# Substitutions in an antibody Fv against Helmi_02360

A helical tryptophan flanked by acidic side chains marks the modelled binding site on the UPF0473 protein Helmi_02360 from Heliobacterium modesticaldum. Nonpolar strand residues and loops rich in aspartate and glutamate make up much of the remaining site.

Target sequence: MDQEQENIIVLTDEDGNELEFEELDRVEVDGKEYAILLPLDDEEDEAIILRVEYEENGEEVFSHIEDDEEWEKVADFWQELSEEDGEEE

Starting Fv: VH: QVQLVQSGAEVKKPGASVKVSCKASGYSFTGYDMHWVRQAPGQGLEWMGYINPKRDRTKYHQNFKDRVTMTRDTSISTAYMELSRLRSDDTAVYYCARPGRRSIAEKLFAYWGQGTTVTVSS VL: DIVMSQSPSSLSASVGDRVTITCKSSQSLYDSWKGRNLLAWYQQKPGKSPKLLIYWAKRLESGVPDRFSGSGSGTDFTLTISSLQPEDFATYYCQQYYSGVTFGQGTKLEIK

Computed backbone of the complex, before any changes:
């Protein structure tokens, strides 16, 4: 995967509601891909983490990280990256 | 070891202001929001708001929005909460609290200061 | 604000008892984007700061004894202590963090 993903992604929840997200980052942990997404719904500043997988047609599929250990590992990894990038400010 | 050490107890008269400090150590101060929660005698916990110390960005609960100011000094890893126009019902223990997780952390308070008792008496 | 209601307000129990404390929210705490219920439980002993026990309704915080467990979803949540110990004398609070932060009013647990 190449560079920055400050793109807007539109996702649909279980009830069919659409929500726009700003993709803050895309990371790989233990061979799996994850997206860090900031919802654009007037609630402030709580990004979410979703697992990214691909269907046979190449379409991205975003899913919950149901395993709590997996979630915490990805969150830890991204925080470490953010601390390194924080020096750029 | 993450530590949050708060300033000492205060006694104030109605109408005055109080500024409570919370000095952080053992972690990257700017990496985590700092929250303030108070507890009146014999009562439950009441969330007041937070500051993001990296961006100097605050969000206050509506009940305190007109009277509270949260600030920080990143050079000494210290957060401050100032409450103005004190009333007797502001008598409480004031806690600083930090999330267990980073900037994507949910508002879960894994670390707490020892509390600062503020007594407002006429 | 989301209102959090705890039951009972207080109770007394003996060492070894199974204790259950309930918490109800005025709206669902399930976040469909995170796939989790955004509810936590805290323990507070007299004169001390609160201590986080459980988050995501069910996940134990590191260092918390496994006699503590959380259950429930949506609006109804339960904290269980499977075999009460003398050090479990405390007040317990639930907390929602779905929209802002609010705490339940607390449940005082006294050990006979």
């Amino acid at each position: 995967m190449d560079q920055e993903q400050e793109n807007i992604i539109v996702l649909t929840d279980e009830d069919g509601n659409e929500l726009e997200f700003e993709e803050l980052d895309r990371v790989e942990v233990d061979g799996k891909e994850y997206a860090i997404l900031l919802p654009l719904d007037d609630e402030e500043d709580e990004a979410i983490i979703l697992r990214v997988e691909y269907e046979e047609n190449g379409e991205e599929v975003f899913s919950h990280i149901e395993d709590d250990e997996e979630w915490e590992k990805v969150a830890d990894f991204w925080q470490e990256l953010s601390e390194e990038d924080g020096e750029e400010e | 070891q993450v530590q949050l050490v708060q300033s000492g107890a205060e006694v104030k008269k109605p109408g005055a202001s109080v500024k409570v400090s919370c000095k952080a150590s053992g972690y990257s101060f700017t990496g985590y929001d700092m929250h303030w929660v108070r507890q009146a005698p014999g009562q439950g916990l009441e969330w007041m708001g937070y500051i993001n110390p990296k961006r100097d960005r605050t969000k206050y609960h509506q009940n305190f929005k007109d009277r509270v100011t949260m600030t920080r000094d990143t050079s000494i890893s210290t957060a401050y909460m100032e409450l103005s126009r004190l009333r007797s019902d502001d008598t409480a223990v004031y806690y600083c609290a930090r999330p267990g997780r980073r900037s994507i952390a949910e508002k879960l308070f894994a670390y707490w200061g020892q509390g600062t008792t503020v007594t407002v008496s006429s | 604000d989301i209102v959090m209601s705890q039951s009972p307000s207080s109770l007394s129990a003996s060492v070894g008892d199974r204790v259950t404390i309930t918490c109800k929210s005025s709206q669902s705490l399930y976040d469909s984007w995170k796939g989790r219920n955004l509810l936590a439980w805290y323990q507070q002993k007299p004169g001390k700061s609160p201590k986080l026990l459980i988050y995501w309704a069910k996940r134990l915080e590191s260092g918390v004894p496994d006699r503590f467990s959380g259950s429930g979803s949506g609006t109804d949540f339960t904290l269980t202590i499977s075999s009460l110990q003398p050090e479990d004398f405390a007040t317990y609070y639930c907390q929602q963090y779905y929209s802002g932060v609010t705490f339940g009013q607390g449940t005082k647990l006294e050990i006979k």

All structures are computer models, and all effects on binding are predicted from them rather than measured. Numbering is sequential along each chain and follows no antibody scheme. Binder residues carry the prefix VH or VL, and unprefixed residues belong to the target. Each design is made from, and compared with, the current lead, initially the starting Fv.

## VH p.Glu106Arg / VL p.Trp56His

Predicted binding is essentially unchanged by VH p.Glu106Arg / VL p.Trp56His. In CDR-H3, a glutamate that only grazes Glu46 becomes an arginine that pairs with Asp45 and hydrogen-bonds to this acidic loop. However, VH Arg57 loses its own bridge to Asp45, and the smaller CDR-L2 ring keeps Trp71 but leaves Asp68. Gains and losses may cancel.

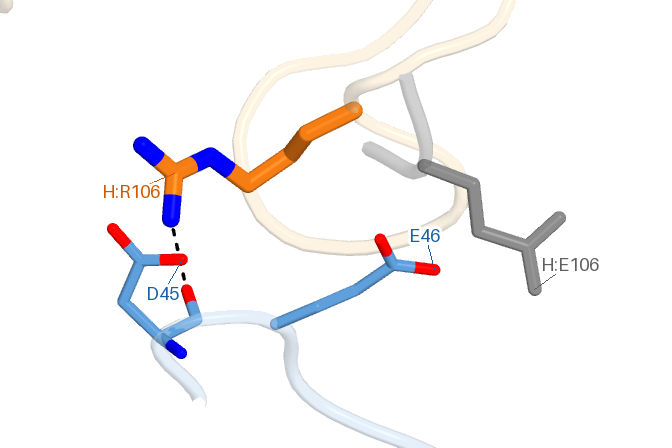
VH p.Glu106Arg near Asp45 and Glu46, with the old binder overlaid on the new pose, the old side chain gray, the new one orange and target residues blue. The close-ups each come from a single predicted structure, whose polar contacts are dashed; some don't hold up in repeat predictions, and the text doesn't count them.

## VH p.Ser103Glu

VH p.Ser103Glu ranks about level with the current lead. The CDR-H3 serine scarcely reaches Asp45 and Trp78, whereas glutamate rests against Trp78 and shares a main-chain hydrogen bond with Ala47. At Asp45, a hydrogen bond from VH Tyr50 replaces the VH Arg57 salt bridge.

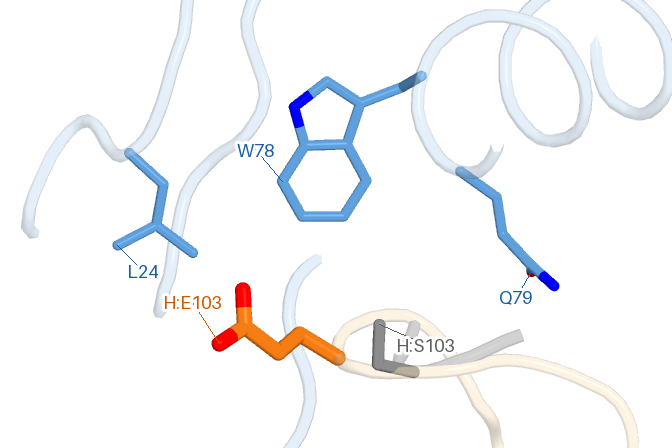
VH p.Ser103Glu with Leu24, Trp78 and Gln79.

## VH p.Arg102Thr / VH p.Ile104Trp

Combining VH p.Arg102Thr / VH p.Ile104Trp makes little difference to the score. Threonine contacts Trp71 and Ala75 instead of Gln79. Tryptophan covers the same nonpolar patch as isoleucine (Ala47, Ile49, Ala75 and Trp78) and adds hydrogen bonds to Gln79 and the Ala47 backbone. The patch apparently has room for a large ring.

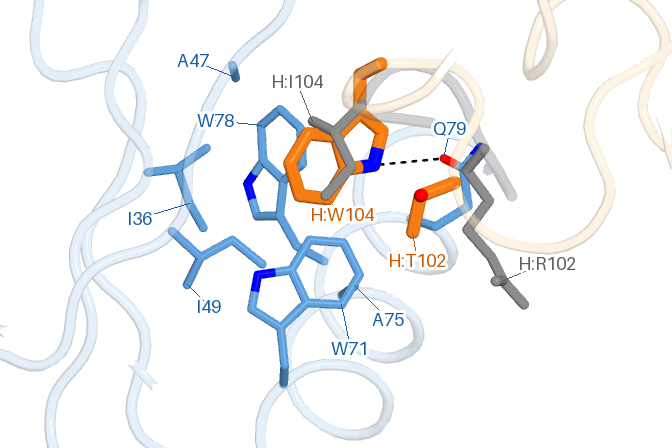
VH p.Arg102Thr / VH p.Ile104Trp among Ala47, Ile49, Trp71, Ala75, Trp78 and Gln79.

## VL p.Arg36Lys

VL p.Arg36Lys is predicted to weaken binding. The CDR-L1 arginine pairs with Asp68, hydrogen-bonds to the Ile65 backbone and lies against Trp71. Here lysine retains only the salt bridge, suggesting that the flat guanidinium group serves these partners together more readily than an amine does.

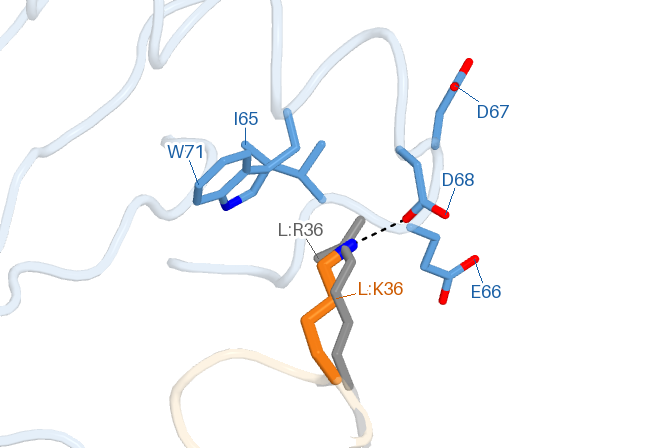
VL p.Arg36Lys beside Ile65, Asp68 and Trp71.

## VL p.Tyr30Arg / VL p.Trp56Arg

The design carrying VL p.Tyr30Arg / VL p.Trp56Arg ranks far lower. In the current lead, VL Tyr30 hydrogen-bonds to Glu14 and VL Trp56 lies against Asp68 and Trp71. The new complex cannot be modelled reliably, so its contacts offer no explanation, but extra positive charge appears insufficient even on this acidic target.

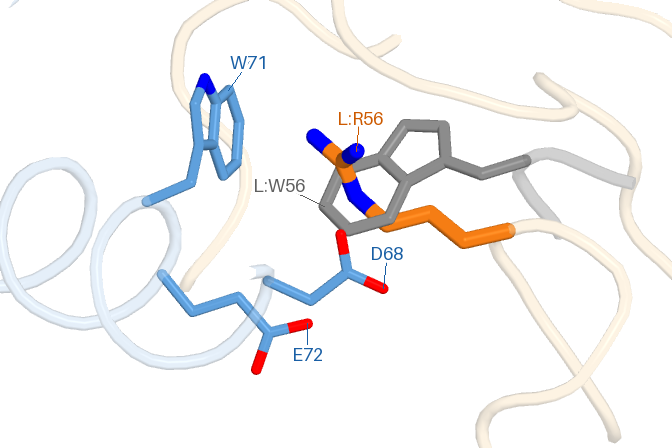
VL p.Trp56Arg with Asp68, Trp71 and Glu72.

## VH p.Ile104Ser / VH p.Glu106Ile / VL p.Lys34Tyr

Predicted binding is much weaker with VH p.Ile104Ser / VH p.Glu106Ile / VL p.Lys34Tyr. The design gives up the isoleucine on the nonpolar patch and a lysine that pairs with Glu46 and touches Ile48. Either loss could matter, but the pose is uncertain and the effects cannot be separated.

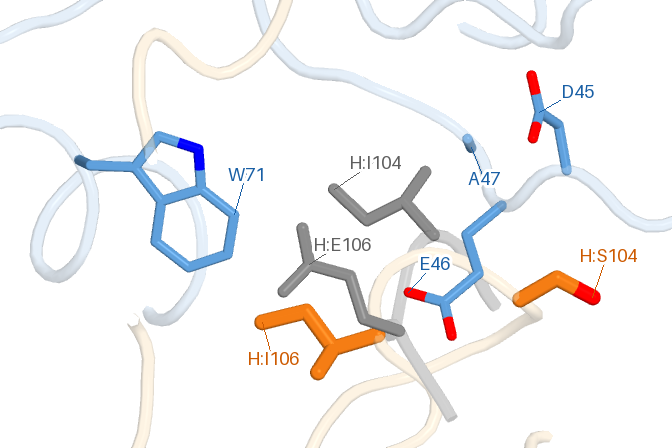
VH p.Ile104Ser / VH p.Glu106Ile near Asp45, Glu46, Ala47 and Trp71, with the old binder overlaid on the new pose.

## VH p.Arg102Tyr / VH p.Ser103Arg / VL p.Ser32Glu

VH p.Arg102Tyr / VH p.Ser103Arg / VL p.Ser32Glu is inferior by the score. Tyrosine lies along the Trp71 helix, the new arginine takes over contact with Gln79, and VH Arg101 loses its bridge to Glu72. VL Glu32 keeps the serine's backbone bond to His64 but brings negative charge beside Asp13 and Glu14. Both repulsion and the lost bridge may contribute.

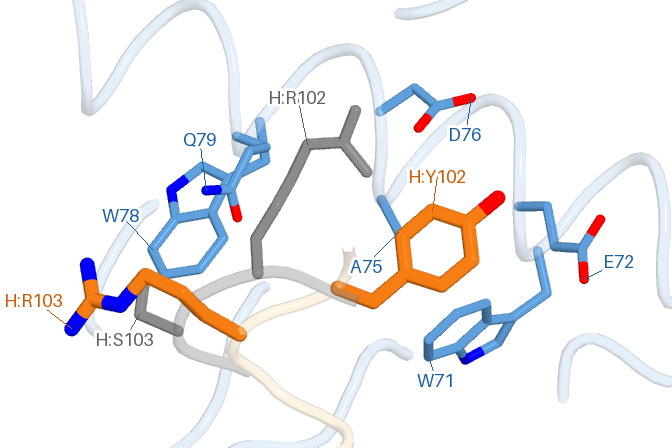
VH p.Arg102Tyr / VH p.Ser103Arg alongside Trp71, Glu72, Ala75, Asp76, Trp78 and Gln79.

## VH p.Ile104Met

With VH p.Ile104Met, the Fv is expected to bind about as well as the current lead. Methionine keeps Ala47, Ile49 and Trp78 and exchanges Ala75 for Ile36 and Trp71. The patch seems to accept hydrophobic side chains of different shapes.

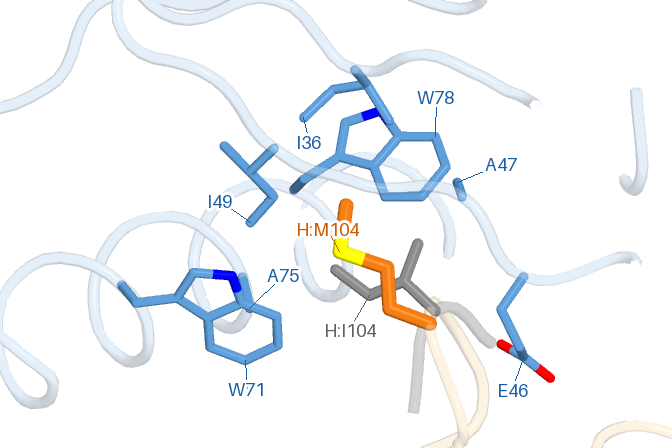
VH p.Ile104Met among Ile36, Ala47, Ile49, Trp71, Ala75 and Trp78.

## VH p.Arg102Tyr / VL p.Arg36Lys

Together, VH p.Arg102Tyr / VL p.Arg36Lys are predicted to weaken binding greatly. This time lysine preserves the contacts of VL Arg36. Tyrosine leaves Gln79 for Trp71, Glu72, Ala75 and Asp76, and may crowd its neighbours: VH Arg101 again loses its Glu72 bridge, and VH Ile104 loses Ala75. VH Asp33 also approaches the like-charged Asp45.

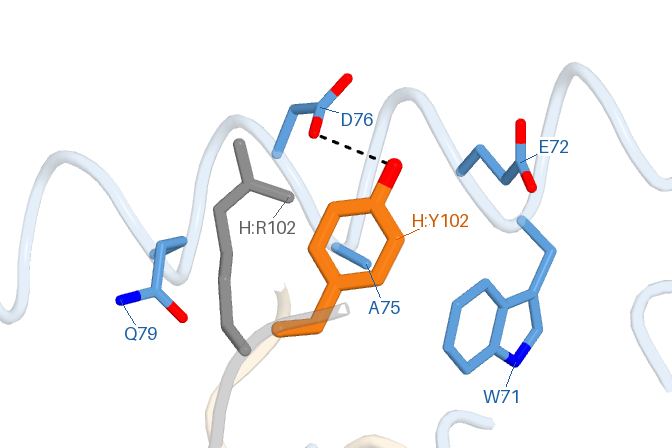
VH p.Arg102Tyr with Trp71, Glu72, Ala75, Asp76 and Gln79.

## VH p.Arg101His

VH p.Arg101His probably ranks lower. The CDR-H3 arginine rests on Trp71 and forms salt bridges with Glu72 and Asp76. Histidine touches Trp71 and Ala75 and hydrogen-bonds to Glu72, but it is shorter and mostly neutral, so the missing bridges could explain a decline.

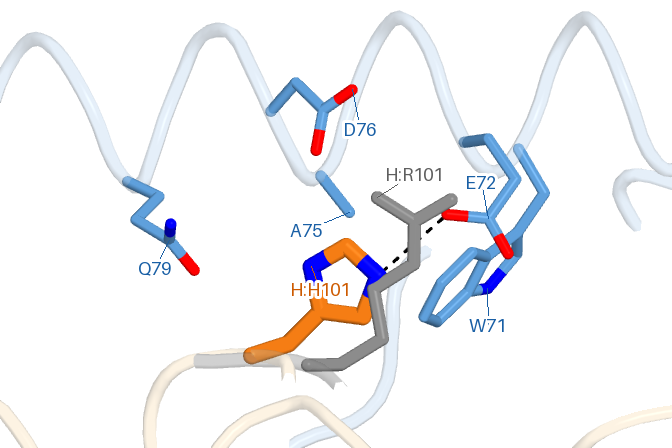
VH p.Arg101His beside Trp71, Glu72, Ala75 and Asp76.

## VH p.Arg57Asn / VL p.Arg36His / VL p.Tyr55Asn

A much weaker binder is expected from VH p.Arg57Asn / VL p.Arg36His / VL p.Tyr55Asn. The replaced arginines pair with Asp45 and Asp68, respectively, and the framework tyrosine hydrogen-bonds to Glu72. Removing these partners of acidic residues is plausibly costly, although no dependable pose is available to confirm it.

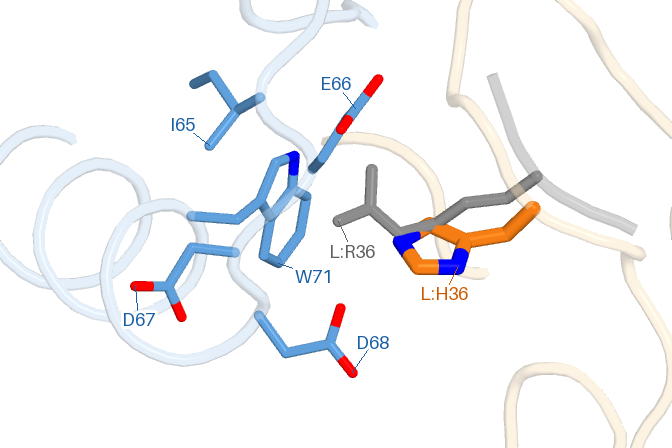
VL p.Arg36His near Ile65, Asp68 and Trp71.

## VH p.Arg101His / VL p.Gly35Leu

VH p.Arg101His / VL p.Gly35Leu roughly ties with the current lead. Histidine again lacks the salt bridges, now touching Ala75 and hydrogen-bonding to Asp76. In CDR-L1, leucine reaches His64 and Glu66, where glycine only brushes His64. Since histidine alone is probably unfavourable, this packing may compensate.

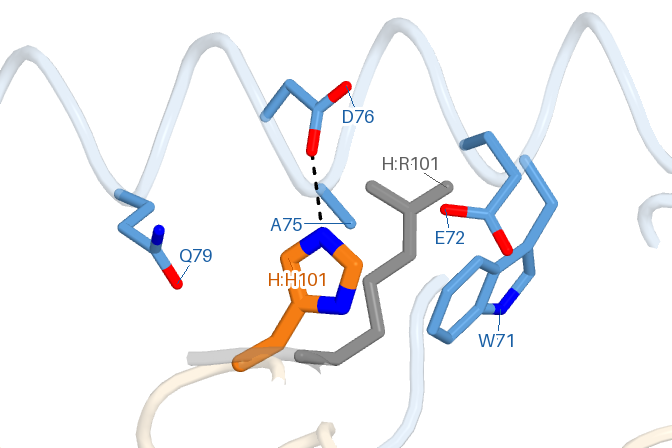
VH p.Arg101His with Trp71, Glu72, Ala75, Asp76 and Gln79.

## VH p.Ile104Asp / VH p.Lys107Arg

Predicted binding is weaker after VH p.Ile104Asp / VH p.Lys107Arg. Arginine keeps the lysine's bridge to Glu46 and adds Glu44, but aspartate abandons the isoleucine's nonpolar partners and touches only Trp71. A short carboxylate suits that patch poorly and is the likelier cause.

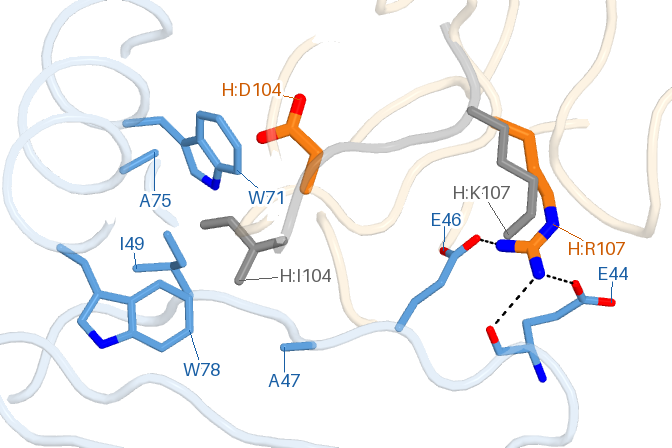
VH p.Ile104Asp / VH p.Lys107Arg among Glu44, Glu46, Ala47, Ile49, Trp71 and Trp78.

## VH p.Gly31Phe / VH p.Glu106Ile

VH p.Gly31Phe / VH p.Glu106Ile ranks higher and becomes the current lead. In CDR-H1, phenylalanine meets Glu83 and Gly86, where glycine has no consistent partner. Isoleucine lies against Asp45 and Glu46, with its backbone hydrogen-bonded to Glu46. Removing a negative charge beside this acidic loop may help, though neither substitution is tested alone.

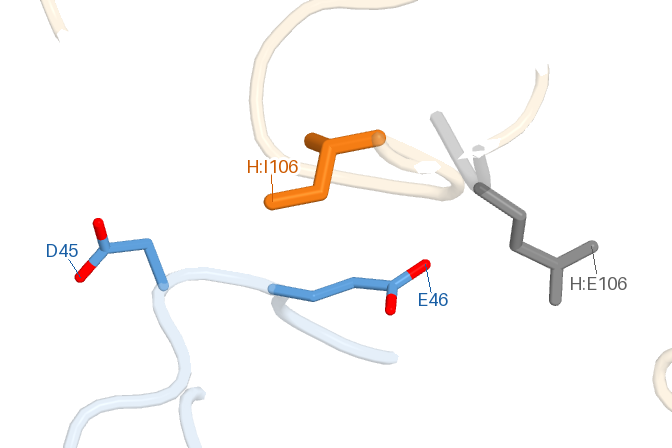
VH p.Glu106Ile beside Asp45 and Glu46.

## VL p.Ser32Lys / VL p.Arg36Lys / VL p.Arg59His

The ranking hardly moves with VL p.Ser32Lys / VL p.Arg36Lys / VL p.Arg59His. VL Lys32 adds a salt bridge to Asp13, and VL Lys36 maintains the arginine's contacts. In CDR-L2, histidine gives up bridges to Glu69 and Glu72 and hydrogen-bonds to Asp68. The new charge pair may offset the losses.

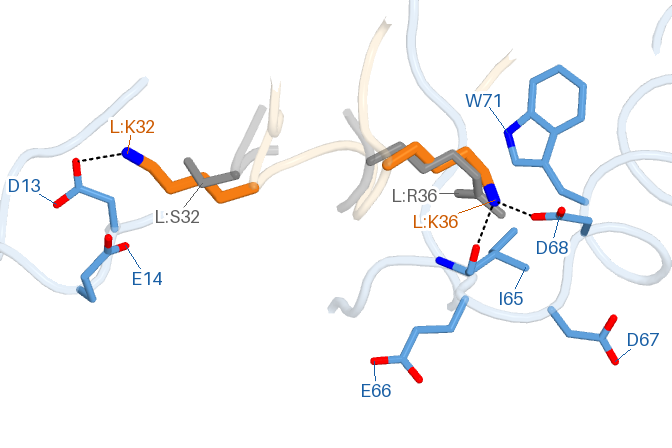
VL p.Ser32Lys / VL p.Arg36Lys with Asp13, Glu14, Ile65, Asp68 and Trp71.

## VH p.Phe31Gly / VH p.Ile106Gly / VL p.Arg36Lys

By the score, VH p.Phe31Gly / VH p.Ile106Gly / VL p.Arg36Lys is far inferior. The glycines remove packing against Glu83, Gly86, Asp45 and Glu46, although the backbone bond to Glu46 survives. Lysine loses the hydrogen bond to Ile65. These losses may add up, perhaps alongside a more flexible CDR-H3.

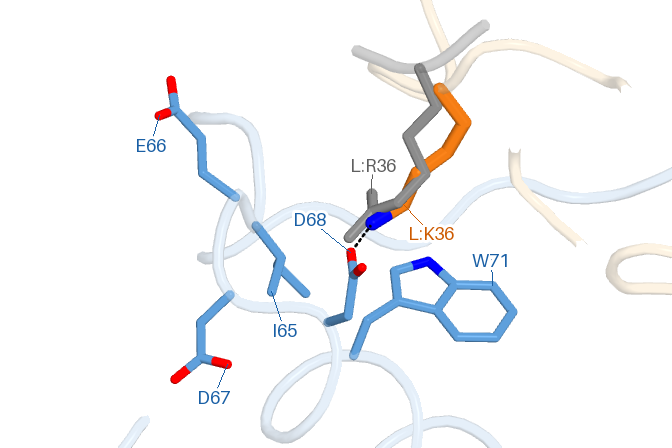
VL p.Arg36Lys alongside Ile65, Glu66, Asp67, Asp68 and Trp71.

## VH p.Phe31Asp / VH p.Ser103Arg / VL p.Gly35Asp

VH p.Phe31Asp / VH p.Ser103Arg / VL p.Gly35Asp is predicted to strengthen binding, and all three substitutions are carried forward. Arginine keeps the Ala47 and Trp78 contacts that serine makes in this background and replaces VH Arg57 in pairing with Asp45, while VH Lys59 gains a bridge to Glu44. Yet VH Asp31 loses the phenylalanine's packing, and VL Asp35 meets His64 close to the like-charged Glu66. The contacts explain the gain only partly.

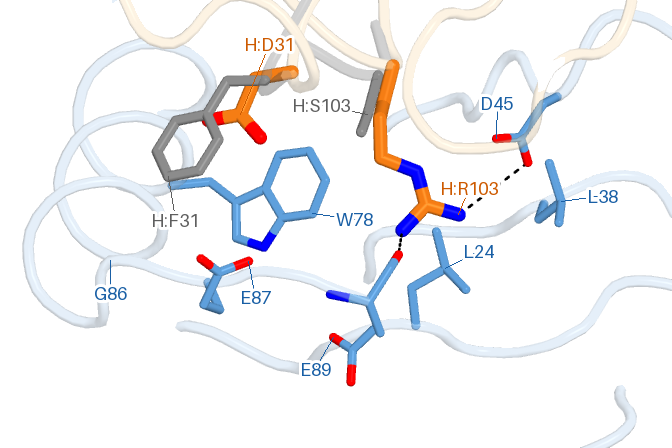
VH p.Phe31Asp / VH p.Ser103Arg with Asp45, Trp78, Gly86, Glu87 and Glu89.

## VL p.Ser32Phe

The VL p.Ser32Phe design is expected to be a stronger binder and becomes the current lead. Phenylalanine preserves the backbone bond to His64 and lays its ring against Asp13, Glu14 and His64, while neighbouring VL Trp33 gains Ile48. The benefit plausibly comes from covering more surface without adding a repelling charge.

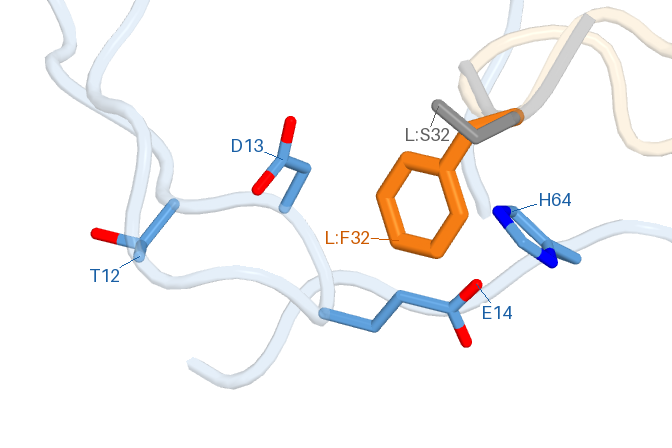
VL p.Ser32Phe among Thr12, Asp13, Glu14 and His64.

## VH p.Arg101Pro

VH p.Arg101Pro ranks lower and is not retained. In the current lead, arginine touches Trp71 and Ala75, bridges Glu72 and Asp76, and hydrogen-bonds to Gln79. Proline makes no persistent contact. VH Arg103 also loses Ala47 and Trp78, suggesting that the constrained backbone reshapes CDR-H3.

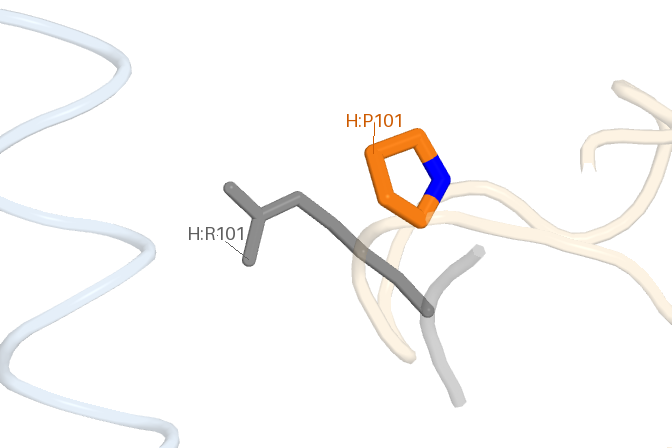
VH p.Arg101Pro, with the old binder overlaid on the new pose and no target residue near enough to draw.

## The resulting Fv and what the target favours

The best design overall carries VH p.Gly31Asp / VH p.Ser103Arg / VH p.Glu106Ile / VL p.Ser32Phe / VL p.Gly35Asp. It ranks far higher than the starting Fv, and its interface is predicted with confidence.

Final Fv: VH: QVQLVQSGAEVKKPGASVKVSCKASGYSFTDYDMHWVRQAPGQGLEWMGYINPKRDRTKYHQNFKDRVTMTRDTSISTAYMELSRLRSDDTAVYYCARPGRRRIAIKLFAYWGQGTTVTVSS VL: DIVMSQSPSSLSASVGDRVTITCKSSQSLYDFWKDRNLLAWYQQKPGKSPKLLIYWAKRLESGVPDRFSGSGSGTDFTLTISSLQPEDFATYYCQQYYSGVTFGQGTKLEIK

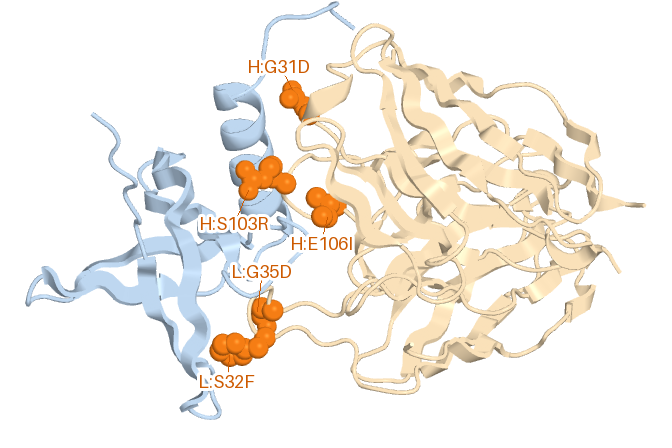
The whole final complex, with the target pale blue, the binder pale orange and side chains that differ from the start as orange spheres.

The predictions favour nonpolar packing by CDR-H3 and CDR-L1, surrounded by basic residues with specific acidic partners. VH position 104 suits a hydrophobic side chain against Ala47 and Trp78, with isoleucine, methionine and, in combination, tryptophan ranking similarly. Phenylalanine at VL position 32 is the only gain isolated to a single substitution. Beside it, VL Trp33 covers Leu11, Leu19 and Phe21, although it is never varied.

Arginine is favoured at VH position 101, facing Glu72 and Asp76, and at VL position 36, facing Asp68. Histidine at the former and lysine at the latter break even only alongside other substitutions. VH Ile106 and VH Arg103 suit the loop from Glu44 to Ala47 in the models, but each also occurs in a lower-ranking design, so their support depends on context.

The predictions disfavour proline at VH position 101 and combinations containing serine or aspartate at VH position 104, tyrosine at VH position 102, or glutamate at VL position 32. They also argue against removing several partners of the target's acidic residues at once, or trading both VL Tyr30 and VL Trp56 for positive charge.